# Fitting a minibinder to a winged helix-turn-helix domain

How do you cover an oily patch when polar groups crowd its edges? That is the problem posed by this ArnR1-like winged helix-turn-helix domain-containing protein from a Candidatus Bathyarchaeota archaeon. Its mostly helical site sets leucine, methionine and phenylalanine beside serine, glutamine and glutamate, and our 68-residue, three-helix binder has to meet both kinds of chemistry. Every structure and binding outcome here is a computer prediction, not a measurement.

Target sequence: MSDKLAEYLSNYIQERVGVFKKYMLAALNNRDHCLWYLESSAGMLLPSSDLKNCELLRDAKIFTEDVRVSRNGRNTYKVFCLTEFGKQLAEEMLKESSATPDTEEDSGKTRT

Starting binder: MDLEIIVKIVVILLSSSSKSEEEVVNKAVRIIKKYIKEEGGEEEAEKIINKLVPRIKEILRELQRRRQ

Predicted starting complex, target first:
């Protein structure tokens, strides 16, 4: 049973909904529904928060992950594309933002 | 199978975007069922989603309590 993994991921997403929403909506806004990030150059890994966050969305089945290597072999890219599941979620989130722009947490932001 | 993870993620994301419990539950069921169908086929999806509906409602109620 992977209850611990499920709990970790759900707690992480719950705390950072806005961050994950950003990547999902950015991908949805692209024509191919994908985000590209440089992972390594000349054999050297280039860690980034973008890669880390998209890999979590891959683990959540919201993104697929693919690897592309440049023609000269020097650069490795990760390509994260919305799954059908991820696309449906992103579209629902976008509709809520577009349909009621003045309700964008206006009433909920006065907390202490 | 990481279905528990998928269920929690869907409910968390939709509850921030949707207005009513009924809408969140209906949308979650539809999205999760489609996900399960792509993973294991139509017959399996129906059996599994029927068992998940109470869990989806439970998670949503927990999230709503935390917001209040």
């Amino acid at each position: 049973m992977s209850d611990k993994l499920a709990e970790y991921l759900s707690n992480y997403i719950q705390e950072r909904v806005g961050v994950f929403k950003k990547y999902m909506l950015a991908a949805l806004n692209n024509r191919d529904h994908c985000l590209w990030y440089l992972e390594s150059s000349a054999g050297m890994l280039l860690p980034s928060s973008d890669l880390k966050n998209c890999e979590l969305l891959r683990d959540a089945k919201i993104f697929t992950e693919d690897v592309r290597v440049s023609r000269n072999g020097r650069n490795t890219y990760k390509v994260f594309c919305l799954t059908e599941f991820g696309k449906q979620l992103a579209e629902e989130m976008l509709k809520e933002s577009s349909a009621t722009p003045d309700t964008e947490e206006d009433s909920g932001k006065t907390r202490t | 199978m990481d279905l528990e993870i998928i269920v929690k993620i869907v409910v968390i994301l939709l509850s921030s975007s949707s207005k009513s419990e009924e809408e969140v539950v209906n949308k979650a069921v539809r999205i999760i069922k489609k996900y399960i169908k792509e993973e294991g086929g139509e017959e399996e999806a129906e059996k599994i989603i029927n068992k998940l509906v109470p869990r989806i409602k439970e998670i949503l109620r927990e999230l709503q309590r935390r917001r209040q």

Each step alters the best design so far and is compared with it. Substitutions are always in the binder, and the residues they touch belong to the target.

## The middle of helix 1 and its flanks

Step 1 is L13→R, at a helix 1 leucine that rests against target I13, M24 and L89. The modelled interaction gets much weaker, and we keep leucine. No reliable bound arrangement emerges, probably because burying a charge among hydrocarbon groups is costly.

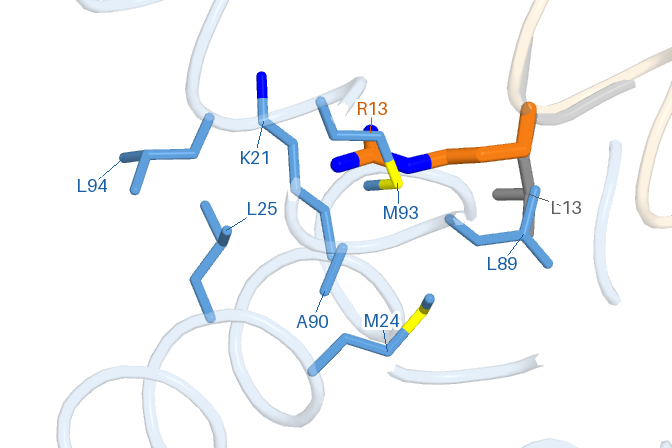
L13→R overlaid on the earlier pose near target M24, L89 and M93, with the old side chain gray, the new one orange and target residues blue. Dashes in these pictures mark polar contacts in a single prediction; the text follows the consensus of the predictions, so the two can differ.

Step 2 combines D2→L, I12→M and K27→I. D2 has no lasting contact, I12 touches target S10, I13 and Q14, and K27, on helix 2, forms a salt bridge with target E92. The modelled interaction hardly changes, so none is kept. L2 reaches K61, M12 keeps the same neighbours, and I27 touches E92 without pairing charges. Small gains and losses may cancel.

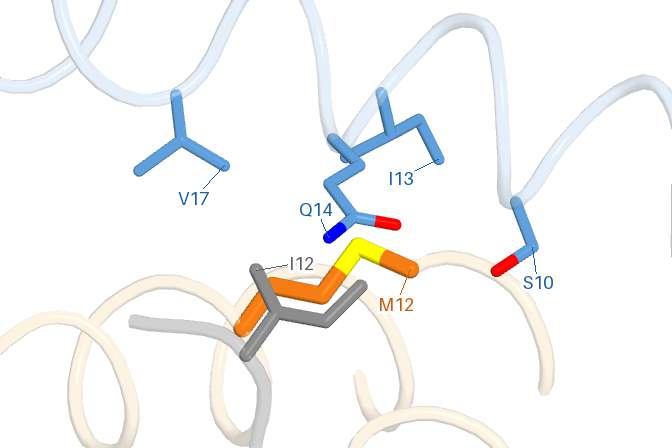
I12→M beside target S10, I13 and Q14.

Step 3 tries K27→R, K34→I and L63→M. K27 pairs with target E92, K34 pairs with E84 and touches Q88, and L63, on helix 3, meets Q14. This time the modelled interaction gets stronger, and all three carry forward. R27 bridges to both E92 and E96, I34 lies against E84, F85 and Q88, and M63 stays on Q14. Arginine's broad charged tip may suit the neighbouring glutamates, though the credit cannot be divided.

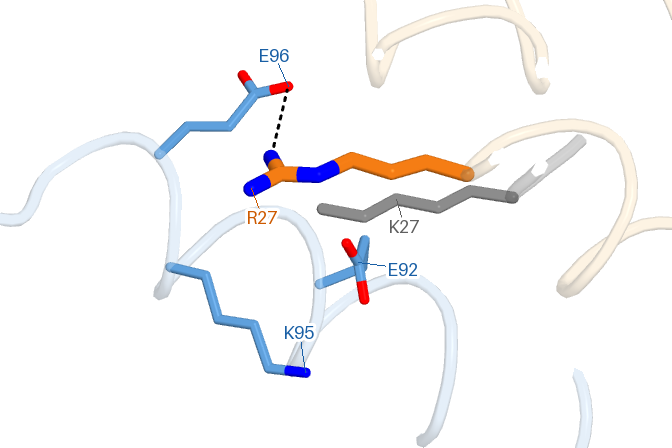
K27→R with target E92, K95 and E96.

## Helix 1 along target F85, L89 and M93

Step 4 makes V10→L, where the binder's valine sits on target F85 and L89. The result is a much weaker modelled interaction, so valine stays. The complex has no dependable pose. Both side chains are hydrophobic, which suggests that leucine's extra length or different branching fits poorly.

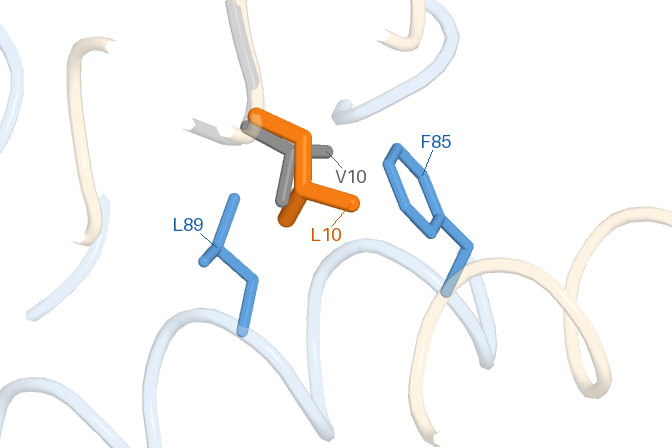
V10→L next to target F85 and L89.

Step 5 joins V10→L with K8→H and M63→Q. Besides the valine's contacts, K8 touches target S10 and M63 touches Q14. Again the modelled interaction is far weaker, and the set is dropped. The binder finds no convincing placement, but L10 alone did that, so we learn little about its companions.

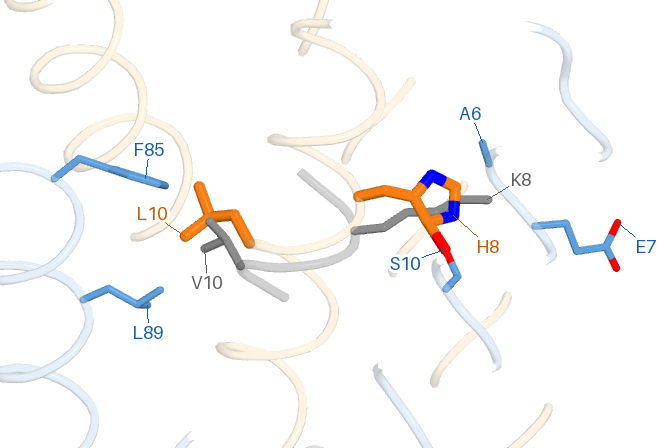
K8→H and V10→L near target S10, F85 and L89.

Step 6 is S17→V, at a helix 1 serine that now has no consistent partner. The modelled interaction strengthens, and valine joins the best design so far. Binder V17 nestles against target M93 and E96, plausibly extending the hydrophobic contact. That appears to outweigh losing R27's bridge to E96 and the hydrogen bonds from binder E38 to the target backbone.

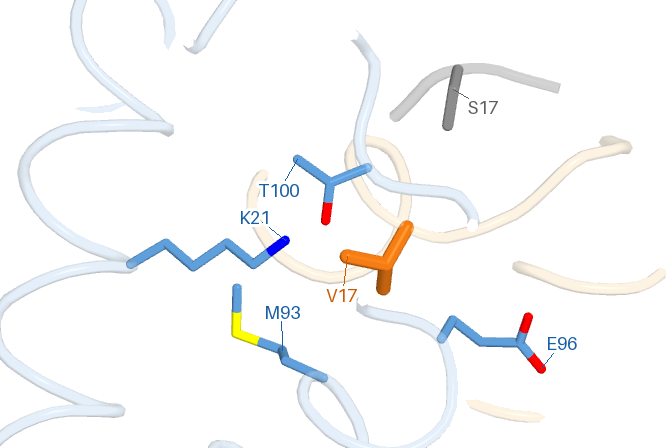
S17→V near target M93 and E96, with the old binder overlaid on the new pose.

## Helix 2 and the neighbouring face of helix 1

Step 7 brings M1→I, R27→Y and I31→Q. M1 touches target D59, A60 and K61, R27 holds E92 through a salt bridge and a backbone hydrogen bond, and I31 covers F85, Q88, L89 and E92. The modelled interaction weakens sharply, and all are discarded. With no trustworthy pose the cause is uncertain, but a polar amide on the F85–L89 patch and a bulky ring at 27 are both suspects.

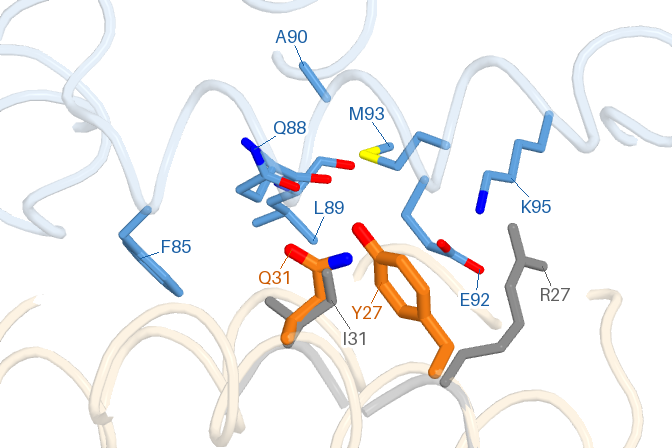
I31→Q and R27→Y overlaid on the earlier pose near target F85, L89 and E92.

Step 8 groups L13→E, R27→Y and R66→N. L13 contacts target M24 and M93, R27 holds E92, and R66, on helix 3, pairs with E7 and hydrogen-bonds to N11. A far weaker modelled interaction rules out the set. No credible complex forms. Glutamate at 13 probably pays the same burial penalty as arginine, although the other substitutions may contribute.

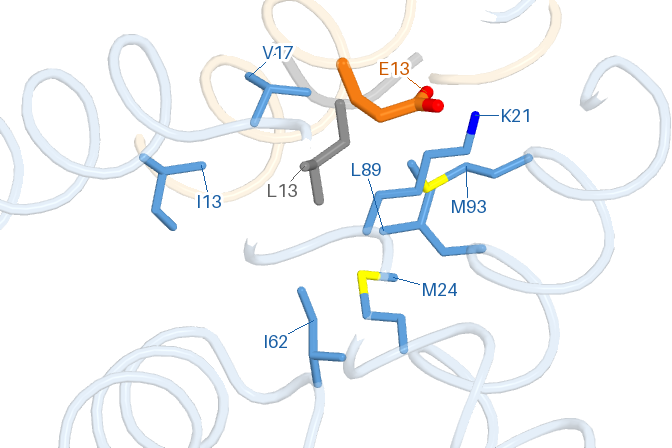
L13→E overlaid on the earlier pose among target M24, L89 and M93.

Step 9 tests I5→R, S16→Y and I34→Q. I5 leans on target A6, S16 only grazes target V17 and M93, and I34 touches Q88. The modelled interaction becomes much weaker, and nothing is retained. The binder shifts: R5 has no stable partner, Q34 just brushes Q88, and Y16 presses on target V17, G18 and K21. The large ring may displace the helix, or the loss of I5 may loosen it.

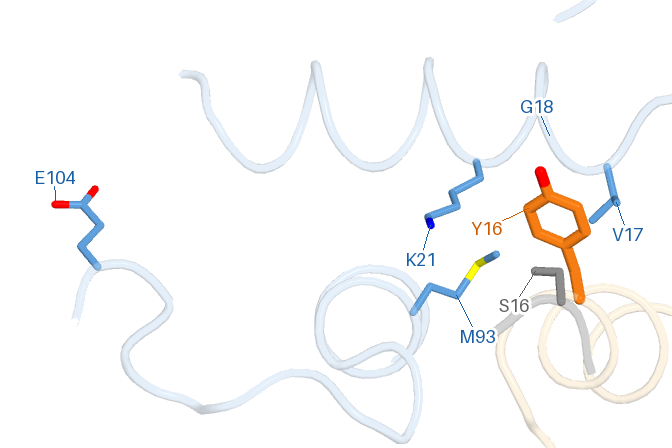
S16→Y beside target V17, G18 and K21.

Step 10 makes L13→Q, V17→A and R66→Q. L13 lies on target M24 and M93, binder V17 on M93 and E96, and R66 engages E7 and N11. These too are set aside, as the modelled interaction weakens greatly. Q13 touches L89 and M93 but leaves M24, A17 keeps only E96, and Q66 loses the salt bridge. Thinner hydrophobic cover around M24 and M93 is a likely contributor.

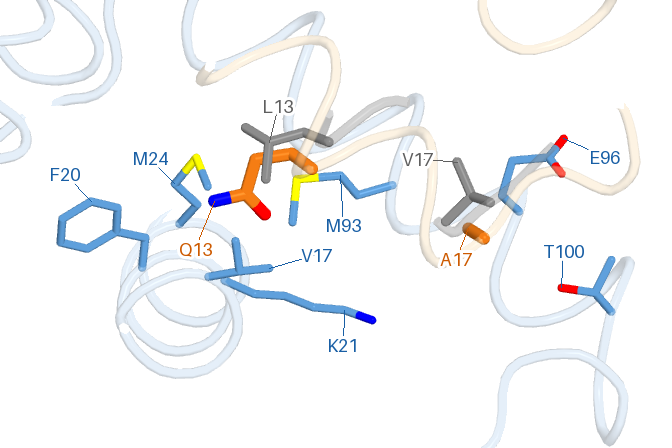
L13→Q and V17→A near target M24, M93 and E96.

## Around target S10 and Q14, and across to L89

Step 11 combines K8→Q, I12→Q and I34→R. K8 pairs with target E7 and touches S10, I12 lies over S10, I13 and Q14, and I34 meets Q88. The modelled interaction gets much stronger, and all three enter the best design so far. Both glutamines hydrogen-bond to S10, and Q12 also bonds to the backbone of S10 and Q14, while R34 stays on Q88. Binder I5 gains D59 and A60, and I9 gains L57. Amides can donate and accept hydrogen bonds, which probably suits this polar edge, though no substitution acts alone here.

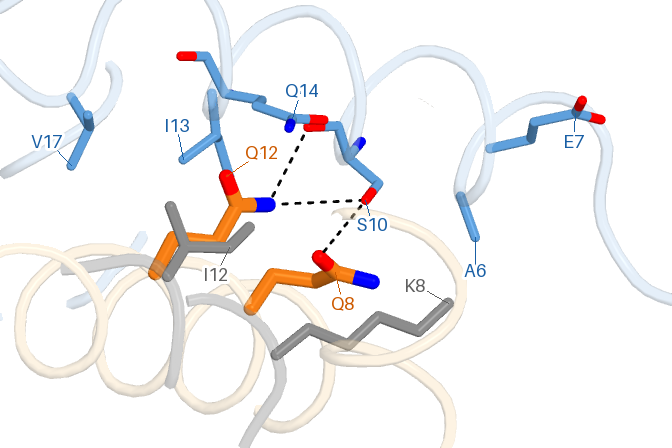
I12→Q and K8→Q with target E7, S10 and Q14.

Step 12 tries S15→A, E22→D and I31→L. Neither S15 nor E22 regularly touches the target, while I31 covers F85, L89 and E92. The modelled interaction is essentially unchanged, so the originals remain. A15 and D22 also lack partners, and L31 trades F85 for Q88. A similar hydrophobic side chain seems acceptable at 31.

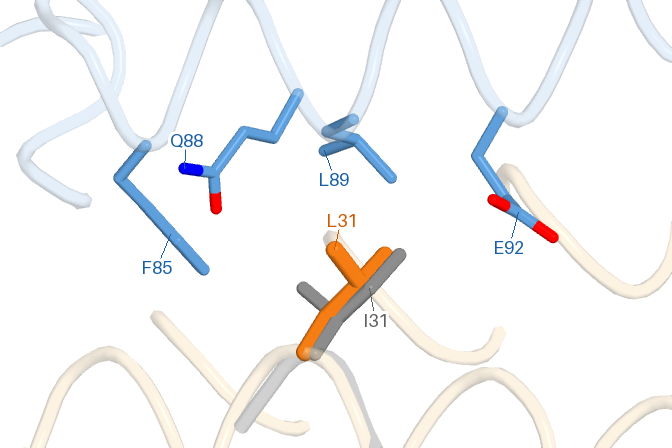
I31→L among target F85, Q88, L89 and E92.

Step 13 introduces I9→M, Q12→Y and M63→L. I9 sits on target I13, L57 and A60, Q12 bonds to S10 and Q14, and M63 contacts Q14. We get a weaker modelled interaction and keep none of them. M9 reaches further, to F20, L56 and I62, but Y12 loses the bonds to the target backbone, and the hydrogen bonds from Q8 to S10 and from the backbone at 63 to Q14 vanish. Extra packing apparently cannot repay a disrupted polar network.

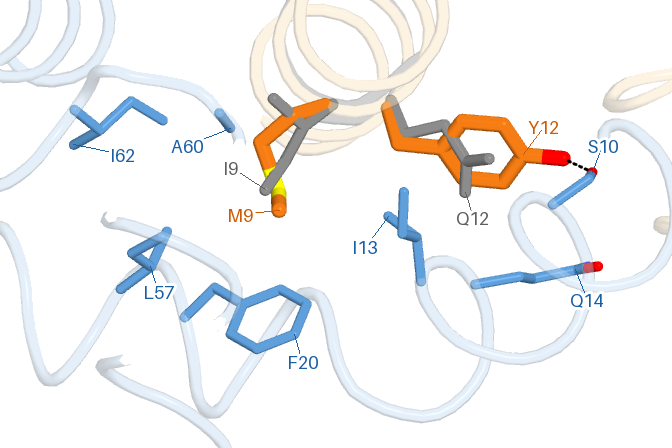
I9→M and Q12→Y near target S10, Q14, F20 and L57.

Step 14 changes only Q8→H, at the glutamine that hydrogen-bonds to target S10. The modelled interaction weakens, so glutamine stays. H8 touches target L9, S10 and I13 without that bond, and binder I9 loses L57 and A60. The rigid ring may be unable to match the flexible amide's geometry.

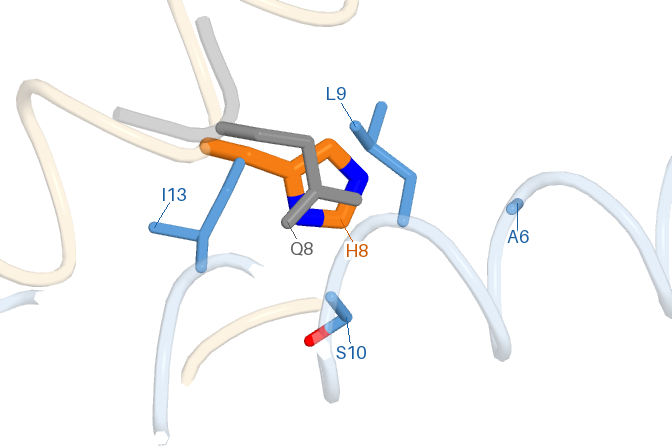
Q8→H beside target L9, S10 and I13.

## The acidic rim and the flanking hydrophobic contacts

Step 15 takes E23→R, R27→T and Y35→L, all on helix 2. E23 lies near the like-charged target E96, R27 bridges to E92, and Y35 touches K61 and F85. The modelled interaction holds about level, and the set is not adopted. R23 now pairs with E96, T27 merely touches E92, and L35 keeps tyrosine's partners. One salt bridge may simply replace another.

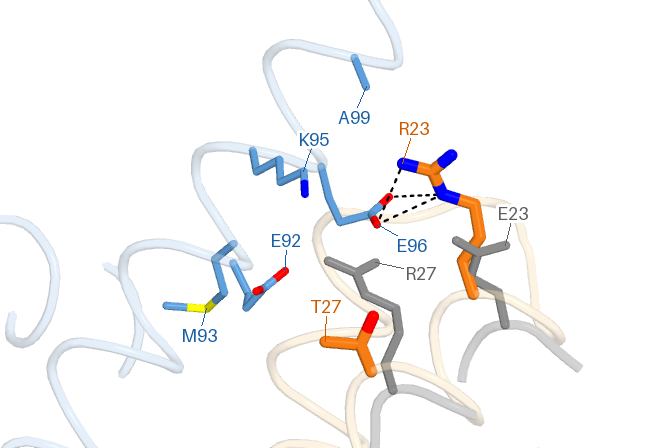
R27→T and E23→R with target E92 and E96.

Step 16 is I9→V, L14→I and R34→Q. I9 contacts target I13, L57 and A60, L14 contacts L89 and E92, and R34 touches Q88. Little changes in the modelled interaction, and the earlier design stands. V9 gives up L57, I14 keeps both neighbours, and Q34 skims Q88. These positions appear to tolerate modest changes.

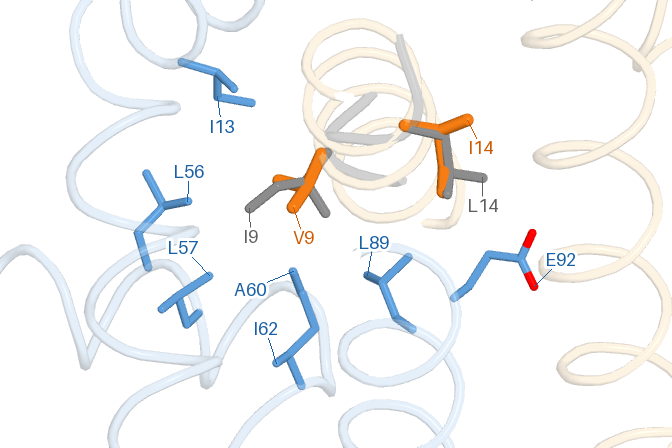
I9→V and L14→I near target I13, L57, A60 and L89.

## What this target wants

The best design overall comes from step 11, and its modelled interaction is much stronger than the starting binder's. Its net substitutions are K8→Q, I12→Q, S17→V, K27→R, K34→R and L63→M.

Final binder: MDLEIIVQIVVQLLSSVSKSEEEVVNRAVRIIKRYIKEEGGEEEAEKIINKLVPRIKEILREMQRRRQ

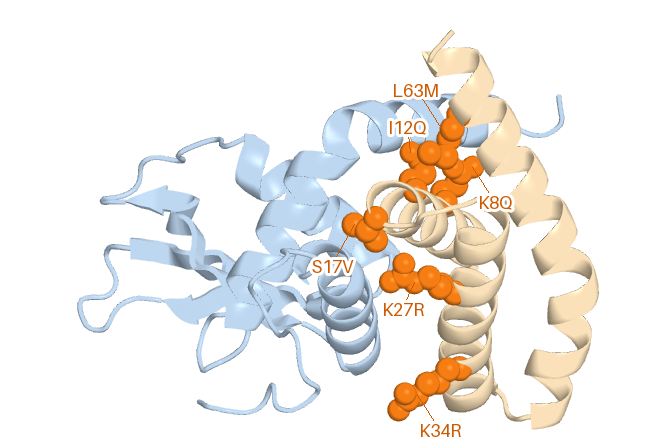
The whole final complex, with the target pale blue, the binder pale orange and side chains that differ from the start as orange spheres.

The predictions favor a closely fitted hydrophobic centre: binder L13 against target M24, L89 and M93, a compact V10 on F85 and L89, and V17 over M93. Aliphatic side chains at binder positions 5, 9, 14 and 31 complete that surface, with some freedom of shape at the last three.

Along the polar edge, they favor glutamines at binder positions 8 and 12, bonding to target S10 and the nearby backbone, with M63 and R66 beside Q14. A positive residue facing target E92 or E96 fits well, though R27 is replaceable in some combinations and position 34 is permissive.

The clearest things to avoid are charged or polar residues at binder position 13, leucine at 10 and histidine at 8. Tyrosine at 12, 16 or 27 and glutamine at 31 also appear only in designs predicted to bind more weakly, but always alongside other substitutions, so that warning is less certain.